# Fitting a minibinder to a bacterial MPN domain

The starting design is a 72-residue minibinder that lays its third and fourth helices across a mostly helical patch of its target, a bacterial MPN domain-containing protein.

Target sequence: MVAEGPEVVSYGSDAISPEAAYACLRPVLDDRPTEEFWVLLLDGRHRVLGLAQVTVGTLTASLVHPREVFGPAIRLGAAGLIVAHNHPSGDPEPSTEDLEVTRRLLEVGKLVGIPLLDHLVMGDGSFVSLRRRMGF

Starting design: MDRLEKIAASPNGKELARLIEEALKAAGGNENYKIAVYIILDVAKDVTDKEERRRLARILLRLKRWGEEQRQ

Computed backbone of the complex, before any changes:
């Protein structure tokens, strides 16, 4: 069951709130024993359209192919998306590979017109926003 | 009726297929652009209604315009 009523992940008029996105994603990513990669699909008002797990044979977030992210987004008519993955170690510090996949998703999102708004790396009770870290 | 609405109204998929080919020709060497078009091709395989065709066509027209503008 999805949360009661639409959740809004914006901060101020047009800003995305990493803290609000984290709150949306905690129920699916907290305490997971393996690395999982999830897509939070948003409408034009940053309300949640849906939450989708990337389920094709990917063992780490760095191996996520853009089609697994943007296919669902196109089908649902999303206006933007946030992605997240967990580090089972509890350490949310992003790897070099996490930065690389983020750059790839940013470029593909620009091209399809469904921007990647943030990438959250989830640790044990904490997260890193790659939008803040990388400055996008 | 503009091209977007013509493609959306065409149920046999031929107009959408022609637009996909046009977008690929605009690609040049940009790998991420090709990935974007192939994502749309993959979604198009299962398209069954007009709204979905319109959504795909809108993205492809944007991609084609972008690809043509980036050849500078």
């Amino acid at each position: 069951m999805v949360a009661e009523g639409p959740e809004v992940v914006s901060y101020g008029s047009d800003a995305i709130s990493p803290e609000a996105a984290y709150a949306c994603l905690r129920p699916v990513l907290d305490d997971r024993p393996t690395e999982e990669f999830w897509v939070l699909l948003l409408d034009g008002r940053h309300r949640v359209l849906g939450l989708a797990q990337v389920t094709v044979g990917t063992l780490t977030a760095s191996l996520v192919h853009p089609r697994e992210v943007f296919g669902p987004a196109i089908r649902l008519g999303a206006a933007g998306l946030i992605v997240a993955h967990n580090h089972p170690s509890g350490d949310p510090e992003p790897s070099t590979e996490d930065l690389e996949v983020t750059r790839r998703l940013l470029e593909v999102g620009k091209l399809v017109g469904i921007p990647l708004l943030d990438h959250l790396v989830m640790g044990d009770g904490s997260f890193v926003s790659l939008r803040r870290r990388m400055g996008f | 009726m503009d091209r977007l609405e013509k493609i959306a109204a065409s149920p046999n998929g031929k107009e959408l297929a022609r637009l996909i080919e046009e977008a690929l020709k605009a690609a040049g060497g940009n790998e991420n652009y090709k990935i974007a078009v192939y994502i749309i091709l993959d979604v198009a395989k299962d398209v069954t209604d007009k709204e979905e065709r319109r959504r795909l066509a809108r993205i492809l027209l944007r991609l084609k315009r972008w690809g043509e503008e980036q050849r500078q």

On binder helix 3, N32 rests against target E107 and V108, I35 against target P66, and I39 against target P66, R67 and F70. V43 touches target R75, which also forms a salt bridge with the binder's D46.

On helix 4, I59 meets target I74 and V112, while R55 and R62 hydrogen-bond to the backbone of target R75 and K110, respectively. The binder's Y33, L63 and W66 gather around target L111.

All structures and outcomes here are computed, not measured in a lab. Residues belong to the binder unless marked as the target's, and the starting design serves as the current lead until a variant beats it.

## The contact face of helices 3 and 4

What do N32K, Y33M, R55L and W66E do together?

Result: Predicted affinity falls sharply. No reliable pose emerges, so the new contacts are unknown. The variant removes two aromatic rings from target L111 and the arginine that bonds to target R75, and either loss could matter.

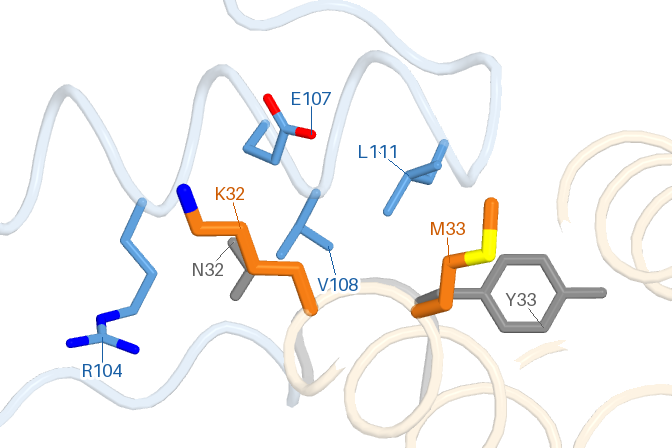
N32K and Y33M near target R104, E107, V108 and L111, with old side chains gray, new ones orange and target residues blue. Here and below, any dashes link polar atoms that lie close in one sampled model; a bond that most other predictions lack is treated as absent in the text.

How does I40W with V43E fare?

Result: The pair is predicted to weaken binding greatly, leaving the binder's placement uncertain. In the current lead, I40 grazes target I74 and V43 lies against target R75. This spot may have little tolerance for a bulky ring or a partly buried charge.

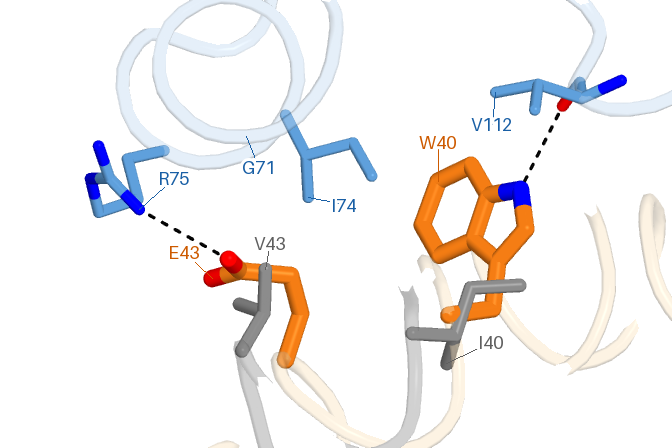
V43E and I40W beside target G71, I74, R75 and V112.

What about N32Q with R55E?

Result: A large drop in affinity is expected. Q32 keeps target E107 but loses target V108, and A36 picks up target L111. E55 gives up the contacts with target R75 and G77, plausibly because glutamate cannot donate a hydrogen bond to a backbone carbonyl as arginine can.

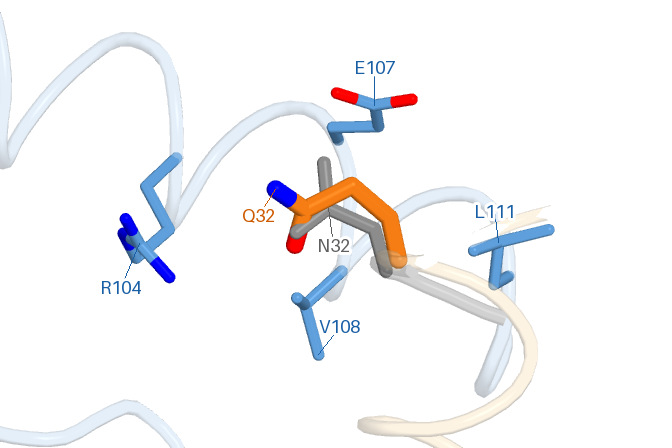
N32Q among target R104, E107, V108 and L111.

What happens with I39L and D46E?

Result: Predicted affinity holds about steady, and neither mutation is kept. L39 touches the same residues as I39. E46 retains the salt bridge to target R75, both E46 and D42 now pair with target R67, and V47 reaches target R75. Exposed salt bridges compete with water, which may explain the lack of gain.

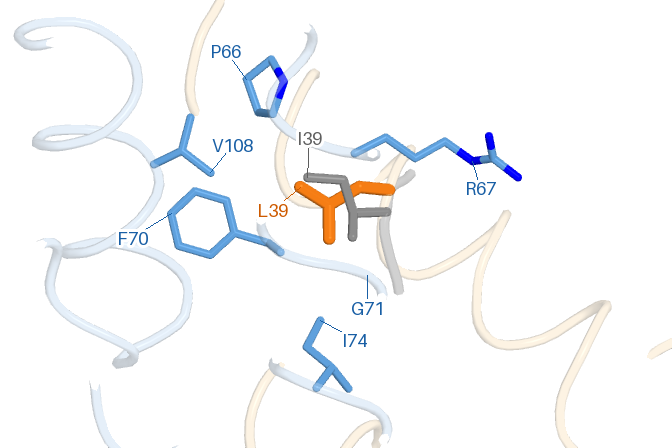
I39L with target P66, R67, F70, G71, I74 and V108.

Where do I40E and R55W take the design?

Result: They are expected to reduce affinity severely, and the complex cannot be modelled with confidence. Likely liabilities are a charge beside hydrophobic target I74 and a rigid ring replacing the arginine that reaches the target backbone.

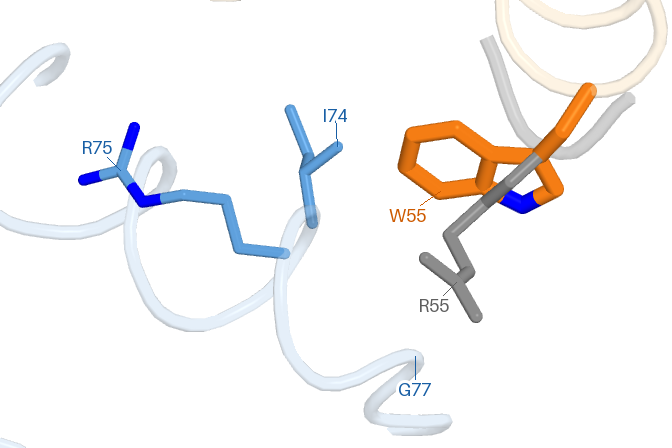
R55W next to target I74, R75 and G77.

## Position 32, the central patch and the supporting helices

What is the effect of N32Y with A57R?

Result: Predicted affinity rises, and this variant becomes the current lead. Y32 keeps asparagine's contacts with target E107 and V108 and adds target R104. Elsewhere, L56 gains target I74 and R62 gains target G113. Position 57 has no lasting contact before or after, so the likelier contributor is tyrosine, whose broad ring can lie along the carbon stems of charged side chains. The two mutations are not separated, however.

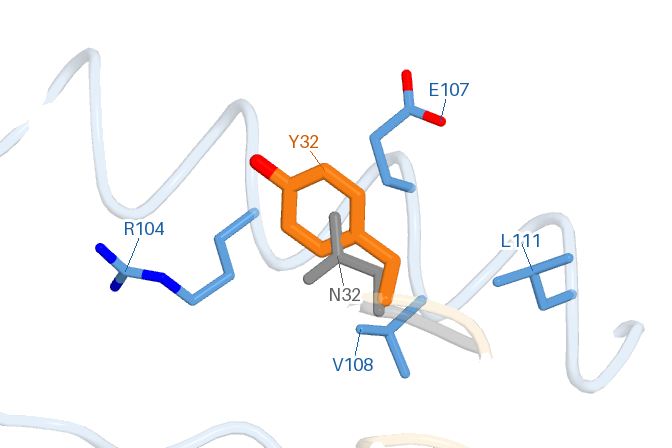
N32Y alongside target R104, E107, V108 and L111.

How do I35L, A36P, D42N and E52D compare with the current lead?

Result: Modelled binding is far weaker, with no dependable pose. Proline may distort helix 3 where A36 skims target L111 and V112 and I35 meets target P66 and V108. D42N also removes the charge behind a salt bridge to target R75, a residue that E52 only brushes.

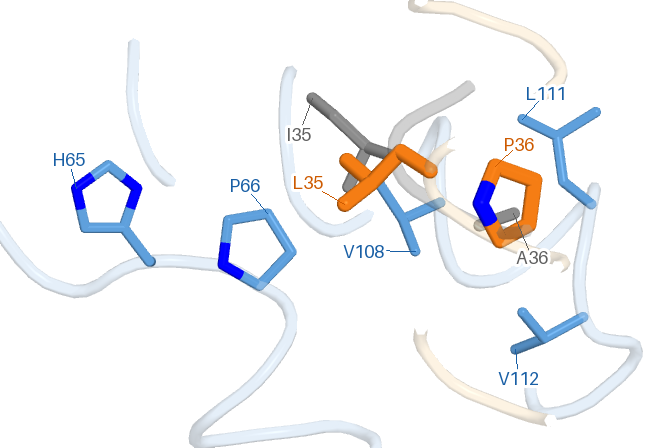
I35L and A36P near target H65, P66, V108, L111 and V112.

What follows from I20V and E22R on helix 2?

Result: Predicted affinity falls. Neither position holds the target before or after, though V43 loses its contact with target G71. The contacts offer no direct explanation, but altered packing within the binder is possible.

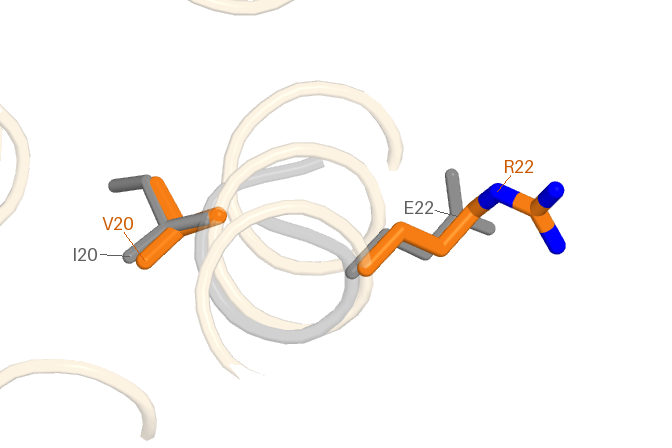
I20V and E22R, with no target residue near enough to draw.

And Y32I, Y33V, V43D and W66F?

Result: This set is predicted to weaken binding substantially. I32 trades target R104 and V108 for target L111, which V33 and F66 also touch. D43 only skims target G71 and R75, where valine sits snugly, while I35 loses target P66 and L56 loses target I74. Reduced nonpolar coverage is a plausible cause.

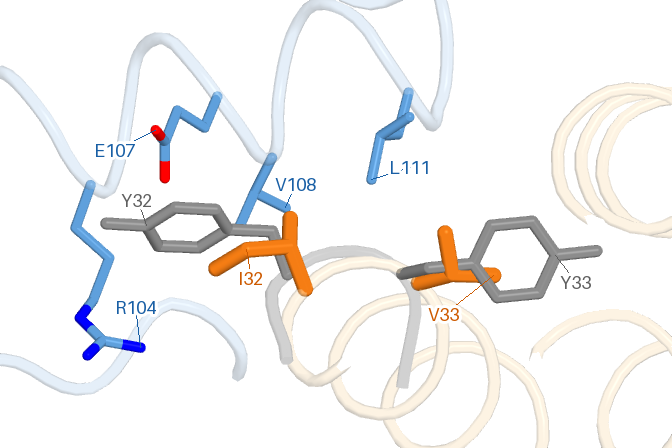
Y32I and Y33V with target R104, E107, V108 and L111.

What comes of combining I39L, L56M, I59S and L63F?

Result: Expected affinity drops steeply, and no trustworthy pose remains. I39L is tolerated alongside D46E, so suspicion falls on helix 4, where L56, I59 and L63 cover target I74, V112 and L111. Small, polar serine seems a poor match for that greasy surface.

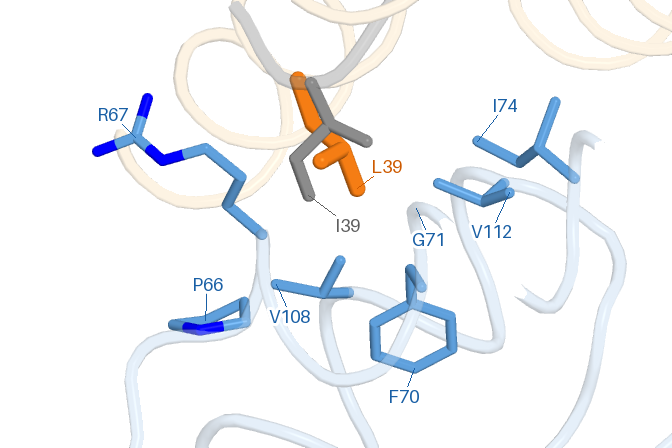
I39L amid target P66, R67, F70, G71, I74, V108 and V112.

## Around the rim of the interface

How does the design respond to E15N, E22R, G28P and E52Q?

Result: The variant is predicted to strengthen binding, and all four mutations pass into the current lead. Where E52 hardly reaches target R75, Q52 lies against it and hydrogen-bonds to its backbone. Glutamine's amide supplies a donor that glutamate lacks, which may explain the gain. The other three positions make no steady target contact, although they could act through the fold.

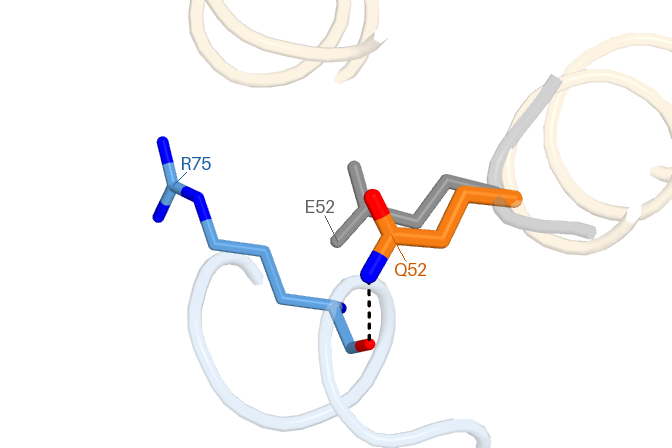
E52Q beside target R75.

What do E21R and N30A bring?

Result: Predicted affinity falls a long way. Position 21 stays off the target, and loop residue 30 loses only a glancing touch on target L111. Yet I35 leaves target V108, L56 leaves target I74, and R55 loses its bond to target R75. Perhaps the original residues help hold the contact helices in position.

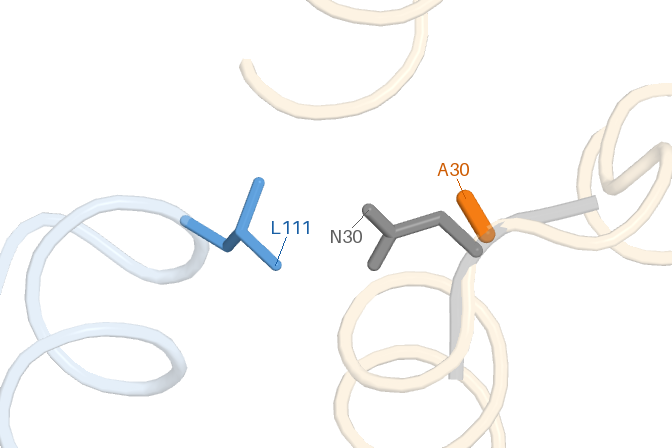
N30A near target L111.

How about L19V with Y38D?

Result: These mutations are expected to reduce affinity. D38 forms a salt bridge with target R67 where tyrosine has no stable contact, and position 19 remains off the interface. The contacts do not explain the decline, though both smaller side chains could loosen the binder's own packing.

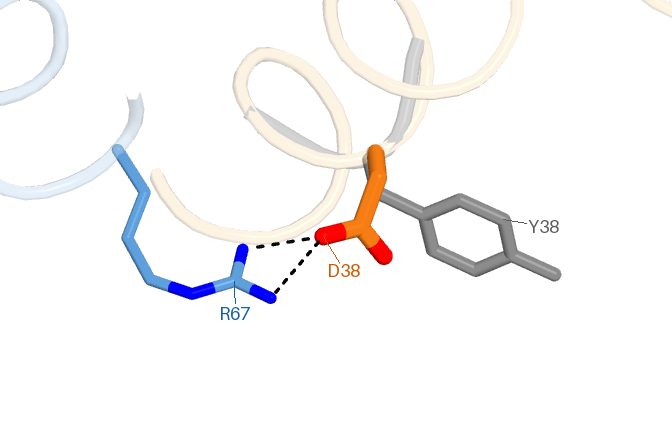
Y38D with target R67.

What if I35L, A36N, D42Y and R55P come together?

Result: Binding is predicted to be much weaker, and the pose is unresolved. Proline cannot reproduce R55's bonds to the backbone of target I74 and R75, and it may bend helix 4. Tyrosine cannot keep D42's salt bridge, while the other mutations may disturb packing near target V108 and L111.

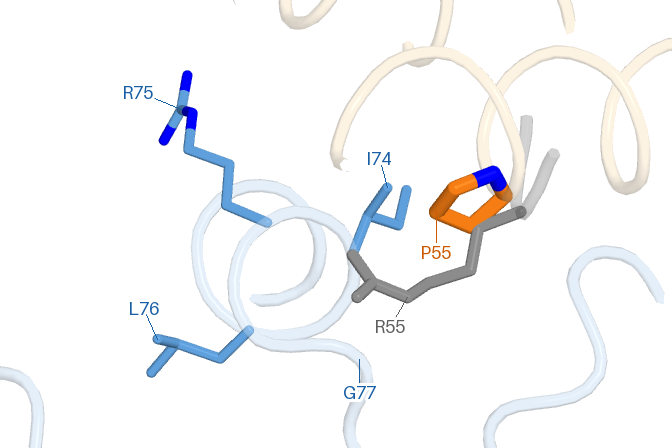
R55P by target I74, R75, L76 and G77.

How do R3E, L24K, Y32N and Q52E play out?

Result: Computed affinity declines. N32 hydrogen-bonds to target R104 instead of lying against it, and E52 still touches target R75 but lacks the backbone bond. D42 gains target R67, while I35 loses target V108 and V43 loses target G71. This fits a preference for Y32 and Q52, though the off-interface mutations at 3 and 24 may contribute.

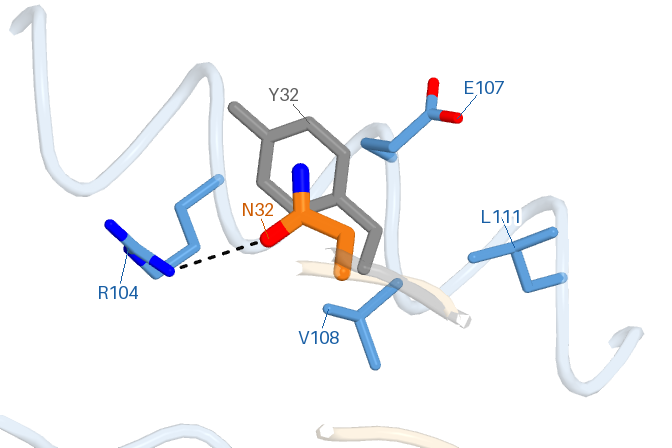
Y32N near target R104, E107, V108 and L111.

What does L19V do when paired with Y32E?

Result: Predicted affinity drops heavily. E32 keeps target E107 and V108 but loses target R104, and I35 and V43 again slip from target V108 and G71. Repulsion from target E107 is a reasonable guess, but L19V, which makes no target contact, may share the blame.

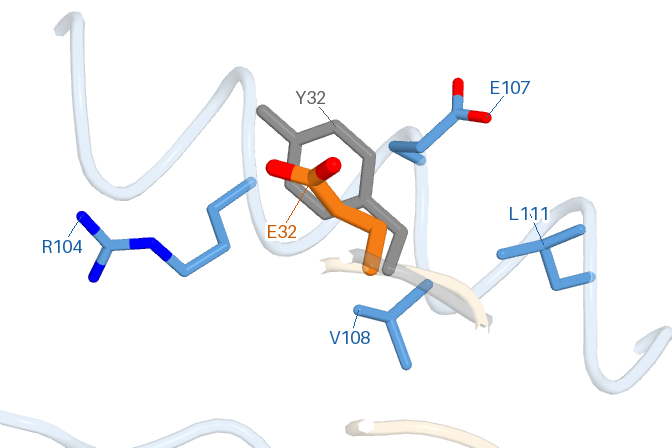
Y32E beside target R104, E107, V108 and L111.

## The whole interface

The best design carries E15N, E22R, G28P, N32Y, E52Q and A57R. Its interface is modelled with confidence, and its predicted affinity is far above that of the starting design.

Final design: MDRLEKIAASPNGKNLARLIERALKAAPGNEYYKIAVYIILDVAKDVTDKEQRRRLRRILLRLKRWGEEQRQ

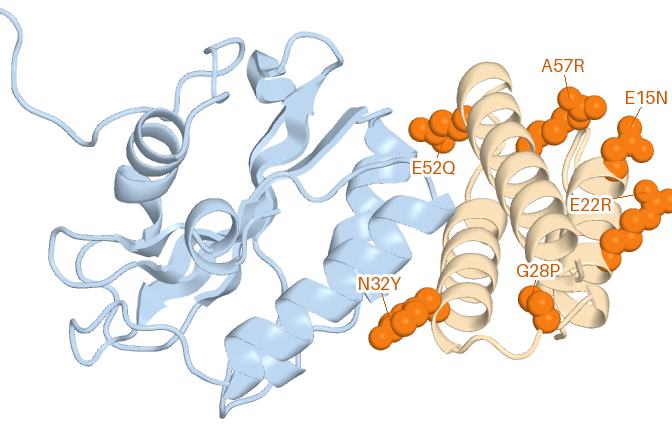
The final complex, with the target pale blue, the binder pale orange and side chains that differ from the start as orange spheres.

The predictions favor a hydrophobic center: I35 and I39 around target P66, V43 against target G71 and R75, L56 and I59 on target I74, and L63 and W66 on target L111. At the edge, they favor a broad aromatic side chain, Y32, across target R104, E107 and V108.

Around that center, the preferred design uses hydrogen-bond donors (Q52, R55 and R62) to reach the target backbone, with acidic D42 paired to target R75. Variants that add salt bridges to target R67 show no predicted gain.

Because mutations come in groups, the cautions are inferences. The predictions argue against replacing R55, putting acids at 32, 40 or 43, making the hydrophobic center polar, or placing proline in the contact helices. They also suggest care with L19, I20 and N30, which may support the interface while making little or no contact with the target.